# Editing a nanobody against a DUF3127 domain-containing protein

The target was a DUF3127 domain-containing protein from the Bacteroidota/Chlorobiota group.

Target sequence: MAYELQGRLFEIFDTQQITDTFKKREFVVETTSGMYNEYIKMQAVQDKCDLLDSMNKGDQVKVSFDLRGKLVNTKDGRQVYITNINAWRIDRQAGGSSAPQQPNYGQEPPAAGGDYEDVPF

Starting nanobody sequence: EVQLVESGGGLVQPGGSLRLSCAASGYTFLIGNMGWYRQAPGKGREFVAAIFTDGSTNYADSVKGRFTISRDNSKNTVYLQMNSLRAEDTAVYYCAATHKYRYGLFYWGQGTQVTVSS

Here is the predicted structure of the unmutated complex.
Amino acid sequence: MAYELQGRLFEIFDTQQITDTFKKREFVVETTSGMYNEYIKMQAVQDKCDLLDSMNKGDQVKVSFDLRGKLVNTKDGRQVYITNINAWRIDRQAGGSSAPQQPNYGQEPPAAGGDYEDVPF
Amino acid sequence: EVQLVESGGGLVQPGGSLRLSCAASGYTFLIGNMGWYRQAPGKGREFVAAIFTDGSTNYADSVKGRFTISRDNSKNTVYLQMNSLRAEDTAVYYCAATHKYRYGLFYWGQGTQVTVSS
Repeated sequence: MAYELQGRLFEIFDTQQITDTFKKREFVVETTSGMYNEYIKMQAVQDKCDLLDSMNKGDQVKVSFDLRGKLVNTKDGRQVYITNINAWRIDRQAGGSSAPQQPNYGQEPPAAGGDYEDVPF
Repeated sequence: EVQLVESGGGLVQPGGSLRLSCAASGYTFLIGNMGWYRQAPGKGREFVAAIFTDGSTNYADSVKGRFTISRDNSKNTVYLQMNSLRAEDTAVYYCAATHKYRYGLFYWGQGTQVTVSS
């Protein structure tokens, strides 16, 4: 199944030319699910930077993306794991849609009184 | 400890209005987002509305355009203005708050009854 995220375009940044042969454009999608909202920074690379040319802040969108992970060894000998969320398709949605998102469920504790439960990150 | 206390429930005719309040007390610095759930007899608890720490809101589709959530941070109080009430809005309404530091952990009030009937 392809990865998809539905939400509202919250920020659209300018395209950055990182090297002579590589460019990227970052943007932020706000998602809401029940009691939580999230601000998910995503990026488009190379010719996909143009996907955002027709978009505006506030647009409801569905973003199709890949997860790109990279292991980098630093000069001082440490290992660093880098995760990027690379968009390859953005579809504008009708405003006011209740279409399902990839939700972050709020966990509902048992009724009455607060419970403190450890939740894995 | 955090306590949430609801008020403002009652009996109202269809098309009428009610305003619910929820006051938080105790360790209120632990509270993040605030909102409302409801539970009708024989049904599960369902989401109604939330107001986030940045002031943005989320509503269940069944209440959009009729209900308005608001928050007074100086009083640690959240409100739910309910307009154009219908029989299907009859439920116990629960105030809910997220824990600021523990994702998925909620504080709950004891609930207030809202009954919409002729």

Every structure and outcome described here came from a model's prediction, not from an experiment.

## The loops around target M35 and Y36

The starting nanobody served as the first reference. The first variant carried T57->L in CDR2, where threonine had no stable contact, and F106->M in CDR3, where phenylalanine lay against target M35 and Y36. Introducing them kept predicted affinity about level, so the reference stood. The pose shifted and binder A96 met target M35, while L57 stayed free and M106 kept both partners, suggesting that a ring was dispensable there.

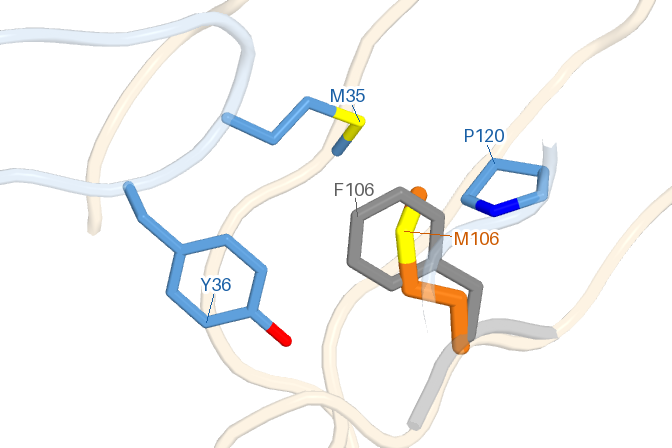
F106->M near target M35 and Y36, with the old binder overlaid on the new pose (old side chain gray, new orange, target blue). Here and below, any dashes link polar atoms that lie close in one sampled model; a bond that most other predictions lack is treated as absent in the text.

N58->E replaced a CDR2 residue that touched target T32 and hydrogen-bonded to the G34 backbone, while Y103->F altered a CDR3 ring resting on target Y36. Their predicted effect was to weaken binding greatly. No reliable pose emerged to show whether the added charge or the missing hydroxyl mattered.

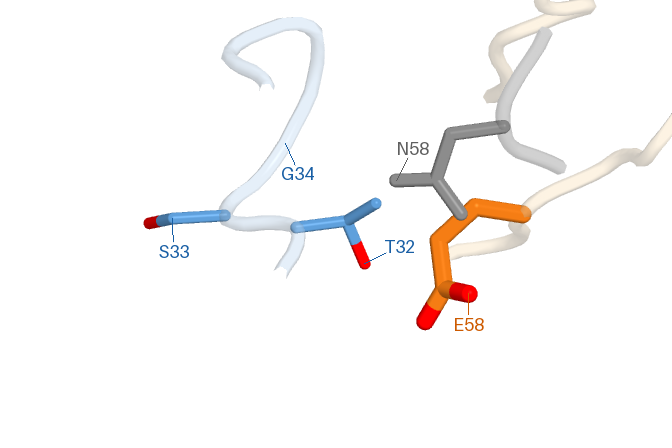
N58->E beside target T32, S33 and G34.

G35->Q changed a CDR1 glycine that grazed target M35, and Y107->F a CDR3 residue with no lasting contact. Introducing both was expected to lower binding sharply. The pose was uncertain, but glutamine may have taken space needed by the target methionine.

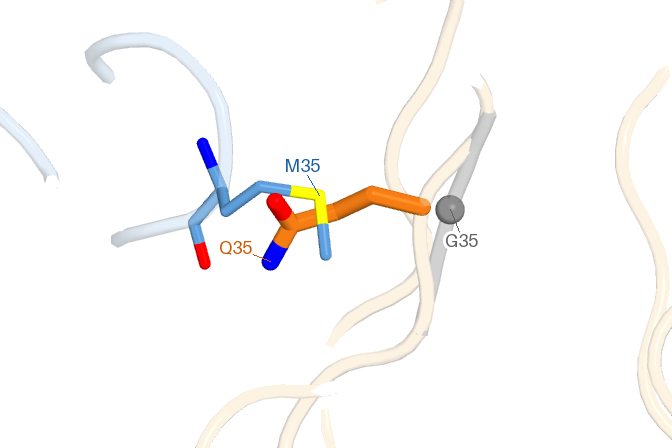
G35->Q near target M35, overlaid on the reference pose.

F52->A removed a CDR2 ring contacting target T32, M35, Y36 and N37, and L105->K replaced a CDR3 leucine that brushed Y36. The pair was unfavorable for predicted binding. No dependable pose remained, plausibly because alanine could not cover the same surface.

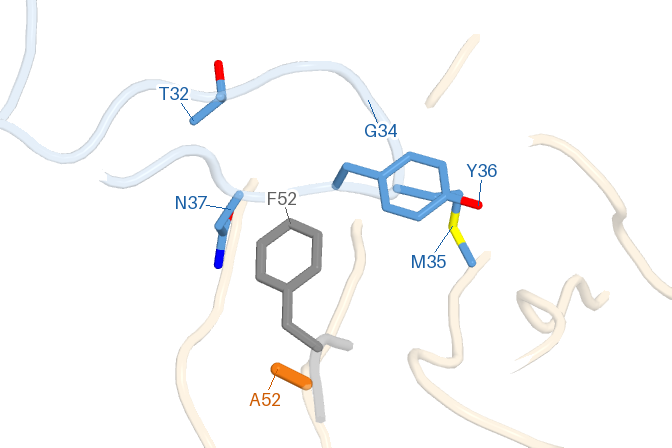
F52->A among target T32, M35, Y36 and N37.

N33->P replaced a CDR1 hydrogen-bond partner of the target M35 backbone, and Y103->M the ring on target Y36. Introducing them greatly lowered predicted affinity. The binder could not be placed with confidence; proline's inability to donate a hydrogen bond and the lost ring were both possible causes.

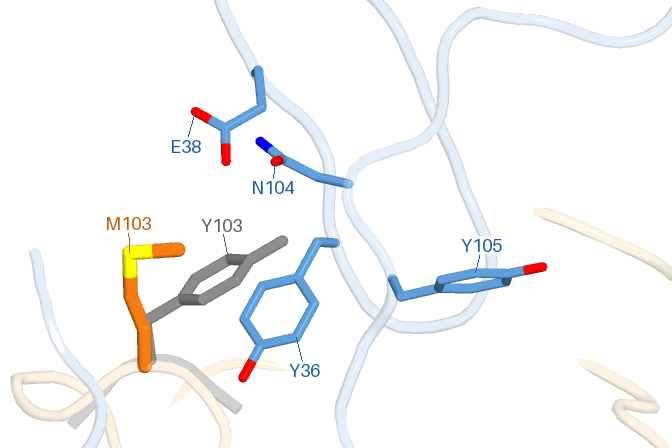
Y103->M near target Y36 and E38, overlaid on the reference pose.

T98->R changed a CDR3 threonine nestled against target M35 and Y36, while Y103->W enlarged the ring on Y36. Their computed effect was to weaken binding. The pose was unresolved, though two bulkier residues may have crowded the target tyrosine.

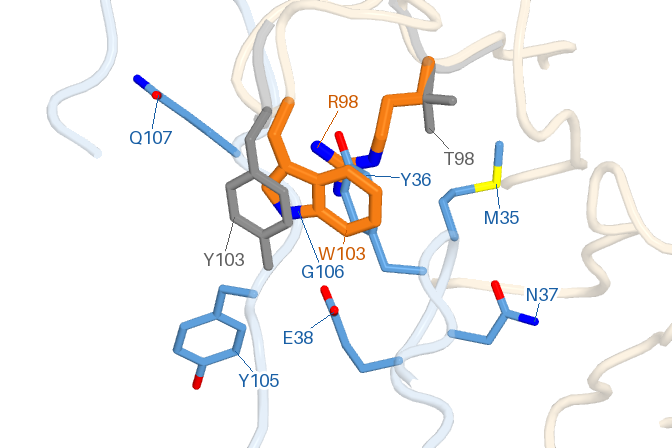
T98->R and Y103->W around target M35 and Y36, overlaid on the reference pose.

N33->K replaced the asparagine bonded to the target M35 backbone, and A97->Q a CDR3 alanine that skimmed M35. Introducing these was predicted to lower binding. No clear pose formed, perhaps because long polar side chains fitted poorly around the methionine.

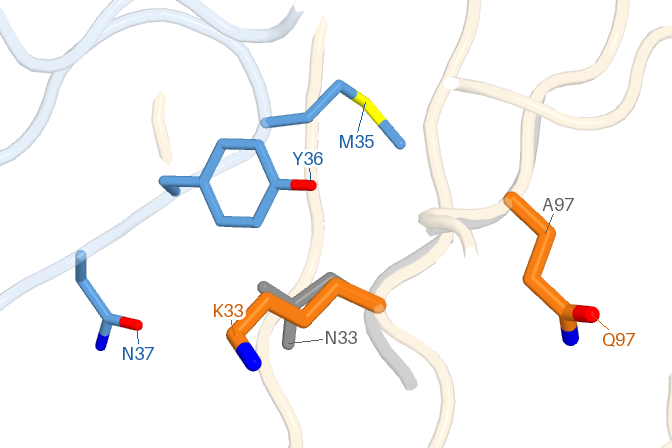
N33->K and A97->Q near target M35, Y36 and N37, overlaid on the reference pose.

G104->S altered a CDR3 glycine whose backbone hydrogen-bonded to target Y36, and F106->W enlarged the ring against M35 and Y36. The combination was unfavorable for modelled binding. Without a trustworthy pose, backbone strain and crowding both remained guesses.

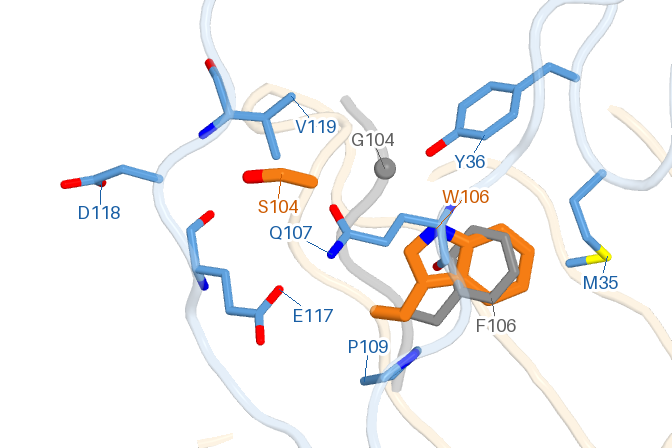
G104->S and F106->W near target M35 and Y36, overlaid on the reference pose.

N33->W replaced the partner of the target M35 backbone, and F52->L the ring spanning target T32, M35, Y36 and N37. Introducing them lowered predicted affinity steeply and left no convincing pose. Tryptophan may have been too large, or leucine too small. The starting nanobody remained the reference.

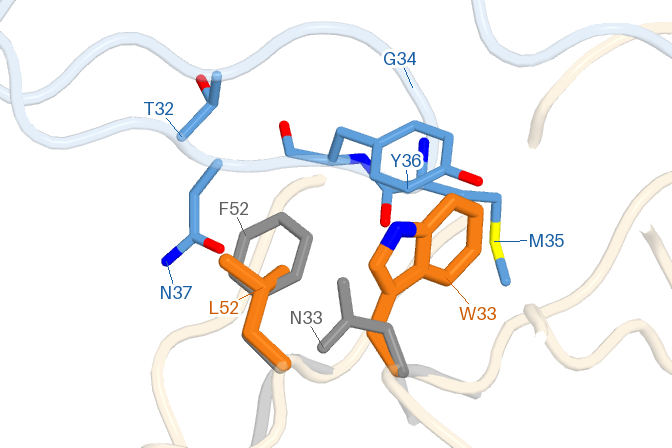
N33->W and F52->L near target T32, M35 and N37, overlaid on the reference pose.

## CDR2 and the base of CDR3

S56->W replaced a CDR2 serine that lightly touched target E30 and N37, and A96->G trimmed a CDR3 residue grazing M35. Their predicted effect was to strengthen binding, and this variant became the reference. In a shifted pose, W56 lay against target R8, E30 and T32, while G96 still grazed M35. Binder N33 gained a hydrogen bond to target N37, and binder D54 gained a salt bridge to R8 and contact with F10. Target Y36 lost its bond to binder G104 and its packing with F106. The broad indole probably helped by covering more strand surface, although neither edit was tested alone.

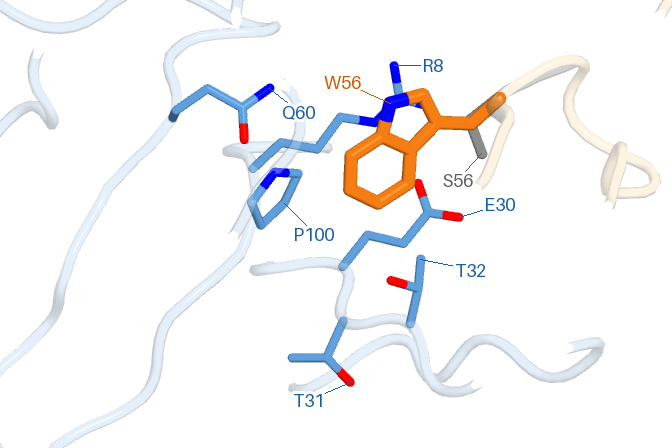
S56->W against target R8, E30 and T32, with the old binder overlaid on the new pose.

T57->P changed a residue still lacking a stable partner, and N58->S shortened the asparagine that touched target T32 and bonded to G34. Introducing both left predicted binding about the same, and neither was kept at this point. The pose moved: P57 found no partner, S58 only brushed T32, and binder W56 left target E30 and T32. The bond to G34 therefore seemed dispensable.

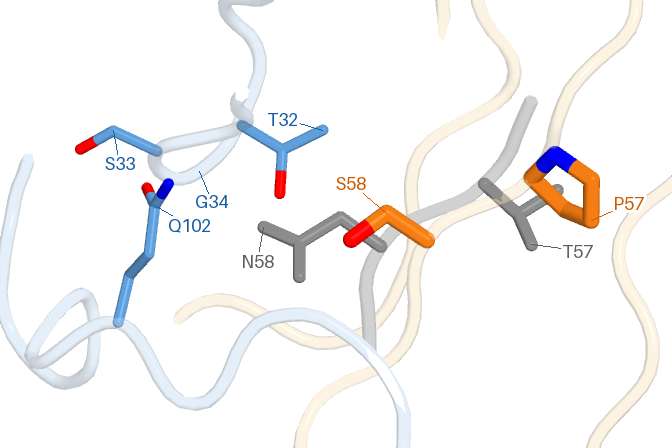
T57->P and N58->S near target T32, S33 and G34.

L105->N replaced the leucine skimming target Y36, and F106->H the ring now against target M35 and P109. The pair was roughly neutral for predicted binding, leaving the reference unchanged. As the pose adjusted, N105 still skimmed Y36, H106 hydrogen-bonded to it, and binder framework residue W108 met M35. These gains may have offset the lost phenylalanine packing.

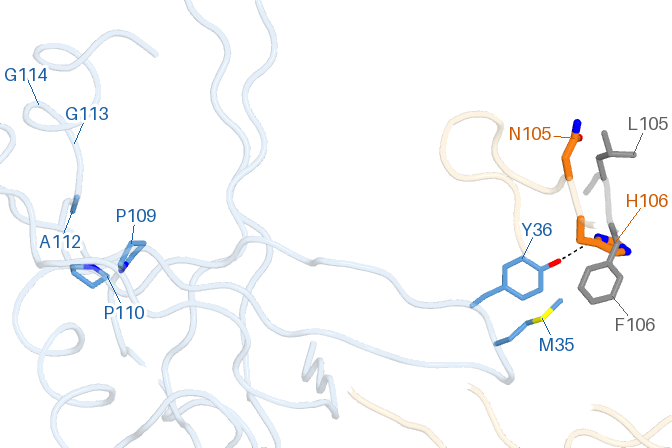
L105->N and F106->H near target M35, Y36 and P109.

D54->S removed an aspartate that formed a salt bridge with target R8, touched F10 and hydrogen-bonded to Y39, but sat near the negative E30. T57->P accompanied it at the unengaged position. Introducing them raised predicted affinity, giving a new reference. S54 kept only the F10 contact, and the P57 backbone bonded to target R8. With the pose shifted, binder W56 traded target E30 and T32 for L9, F10 and G58. Since proline had brought no gain in its earlier pairing, relief of charge repulsion was a plausible reason, though the edits may have cooperated.

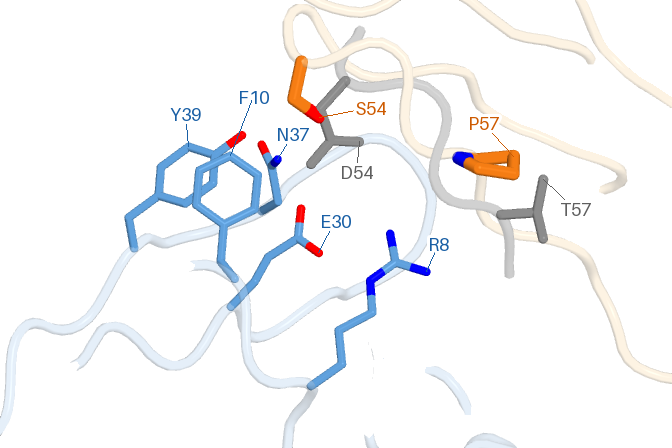
D54->S and T57->P near target R8, F10, E30 and Y39.

## Contacts along target G34, M35 and Y36

G35->V enlarged the glycine grazing target M35, and N58->L replaced the asparagine bonded to the target G34 backbone. Their modelled effect was to weaken binding severely. No reliable pose emerged, but, as with glutamine and glutamate earlier, space may have been short at either position.

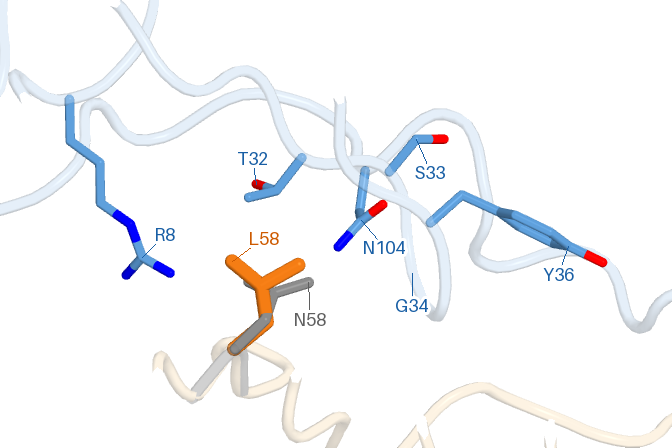
N58->L near target R8, T32 and G34, overlaid on the reference pose.

N58->S removed that same G34 partner, while F106->E replaced a ring lying against target M35 and P110. Introducing them was predicted to raise binding, and both entered the reference. S58 only brushed target R8 and T32, whereas E106 leaned on Y36 and hydrogen-bonded to it. The framework resettled: binder Y37 bonded to the target M35 backbone, W108 moved from target P109 to M35, and F47 left M35. A carboxylate suits a tyrosine hydroxyl, which may explain the gain, although glutamate was not tested separately.

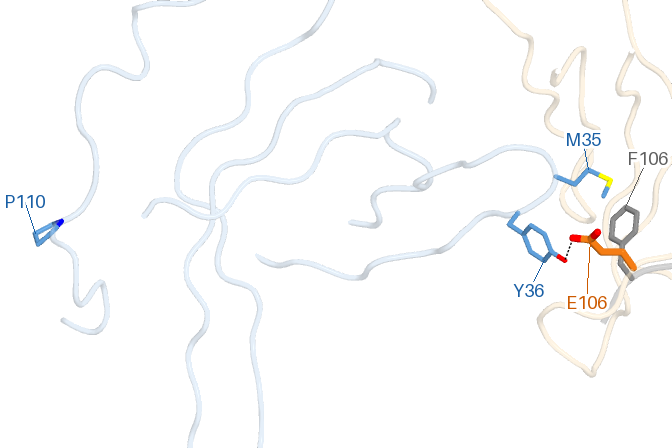
F106->E beside target M35, Y36 and P110.

N33->F replaced an asparagine now bonded to both target N37 and the M35 backbone, and S58->R lengthened the serine near target R8 and T32. These edits were strongly unfavorable for predicted binding. The pose was unresolved; phenylalanine could not supply those hydrogen bonds, and arginine may have been crowded or repelled by R8.

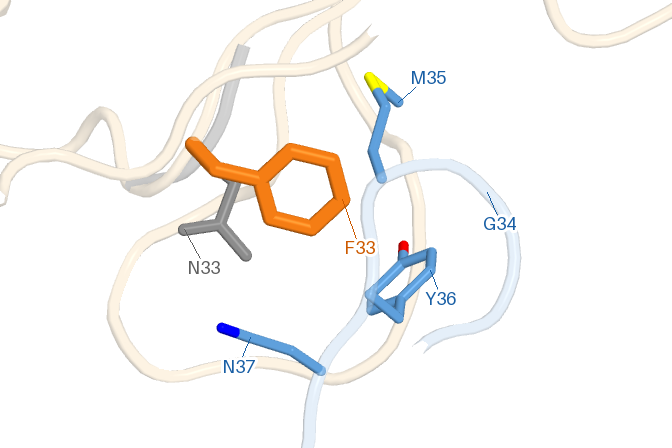
N33->F near target M35 and N37, overlaid on the reference pose.

## The target's R8 strand and Y36

W56->Y shrank the ring covering target R8, L9, F10, K57 and G58, and Y103->M replaced the ring on target Y36. Introducing them greatly lowered computed affinity. In the altered pose, Y56 reached only R8 and F10, M103 had no stable contact, and binder P57 lost its bond to R8. Reduced packing at both sites probably contributed.

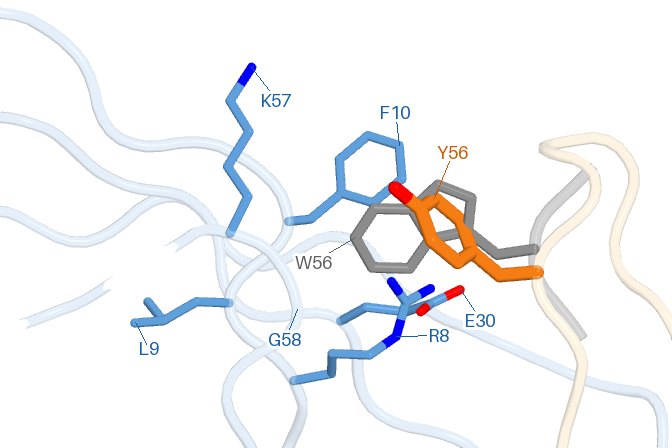
W56->Y near target R8, L9, F10, K57 and G58.

W56->S removed the ring from that same patch, and E106->Q neutralized the glutamate bonded to target Y36. Their predicted effect was to weaken binding greatly. Q106 kept both the bond and the packing, but S56 merely grazed target R8. As the pose shifted, binder S54 left target F10 and P57 lost its bond to R8. The missing tryptophan was thus the likelier cause.

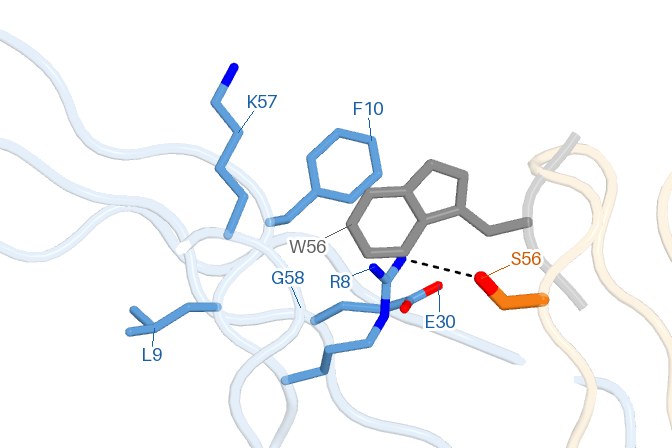
W56->S near target R8, L9, F10, K57 and G58.

## The whole interface

The best design carried D54->S, S56->W, T57->P, N58->S, A96->G and F106->E. It was predicted to bind far better than the start, with a confidently modelled interface.

Final sequence: EVQLVESGGGLVQPGGSLRLSCAASGYTFLIGNMGWYRQAPGKGREFVAAIFTSGWPSYADSVKGRFTISRDNSKNTVYLQMNSLRAEDTAVYYCGATHKYRYGLEYWGQGTQVTVSS

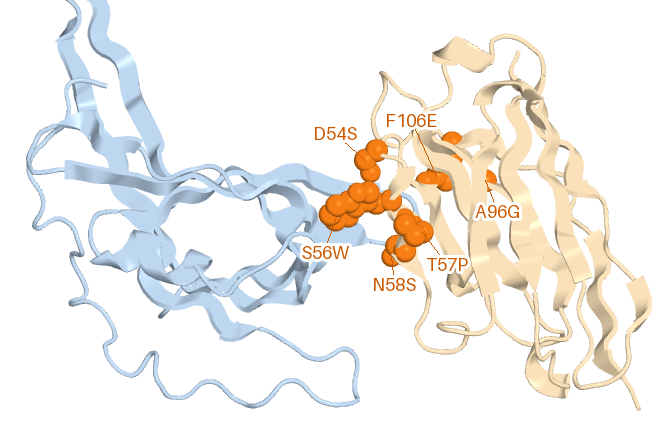
The final complex, with the target pale blue, the binder pale orange and the changed side chains as orange spheres.

The predictions favored a binder that surrounded target M35 and Y36. Binder Y37, A50, F52, T98 and W108 enclosed the methionine, while the small amide of N33 bonded to its backbone and to target N37. Target Y36 was met by T98, a tyrosine at 103 and a hydrogen-bonding glutamate at 106, a position that also tolerated methionine and histidine.

Along target R8 to F10, the predictions favored a broad tryptophan at binder position 56, a small neutral residue at 54 and a backbone hydrogen bond from proline 57. They disfavored variants that replaced binder N33, F52 or Y103, shrank W56, enlarged G35, A97, T98 or G104, or put anything larger than asparagine at 58. Because every edit came paired with another, each of these preferences remained an inference.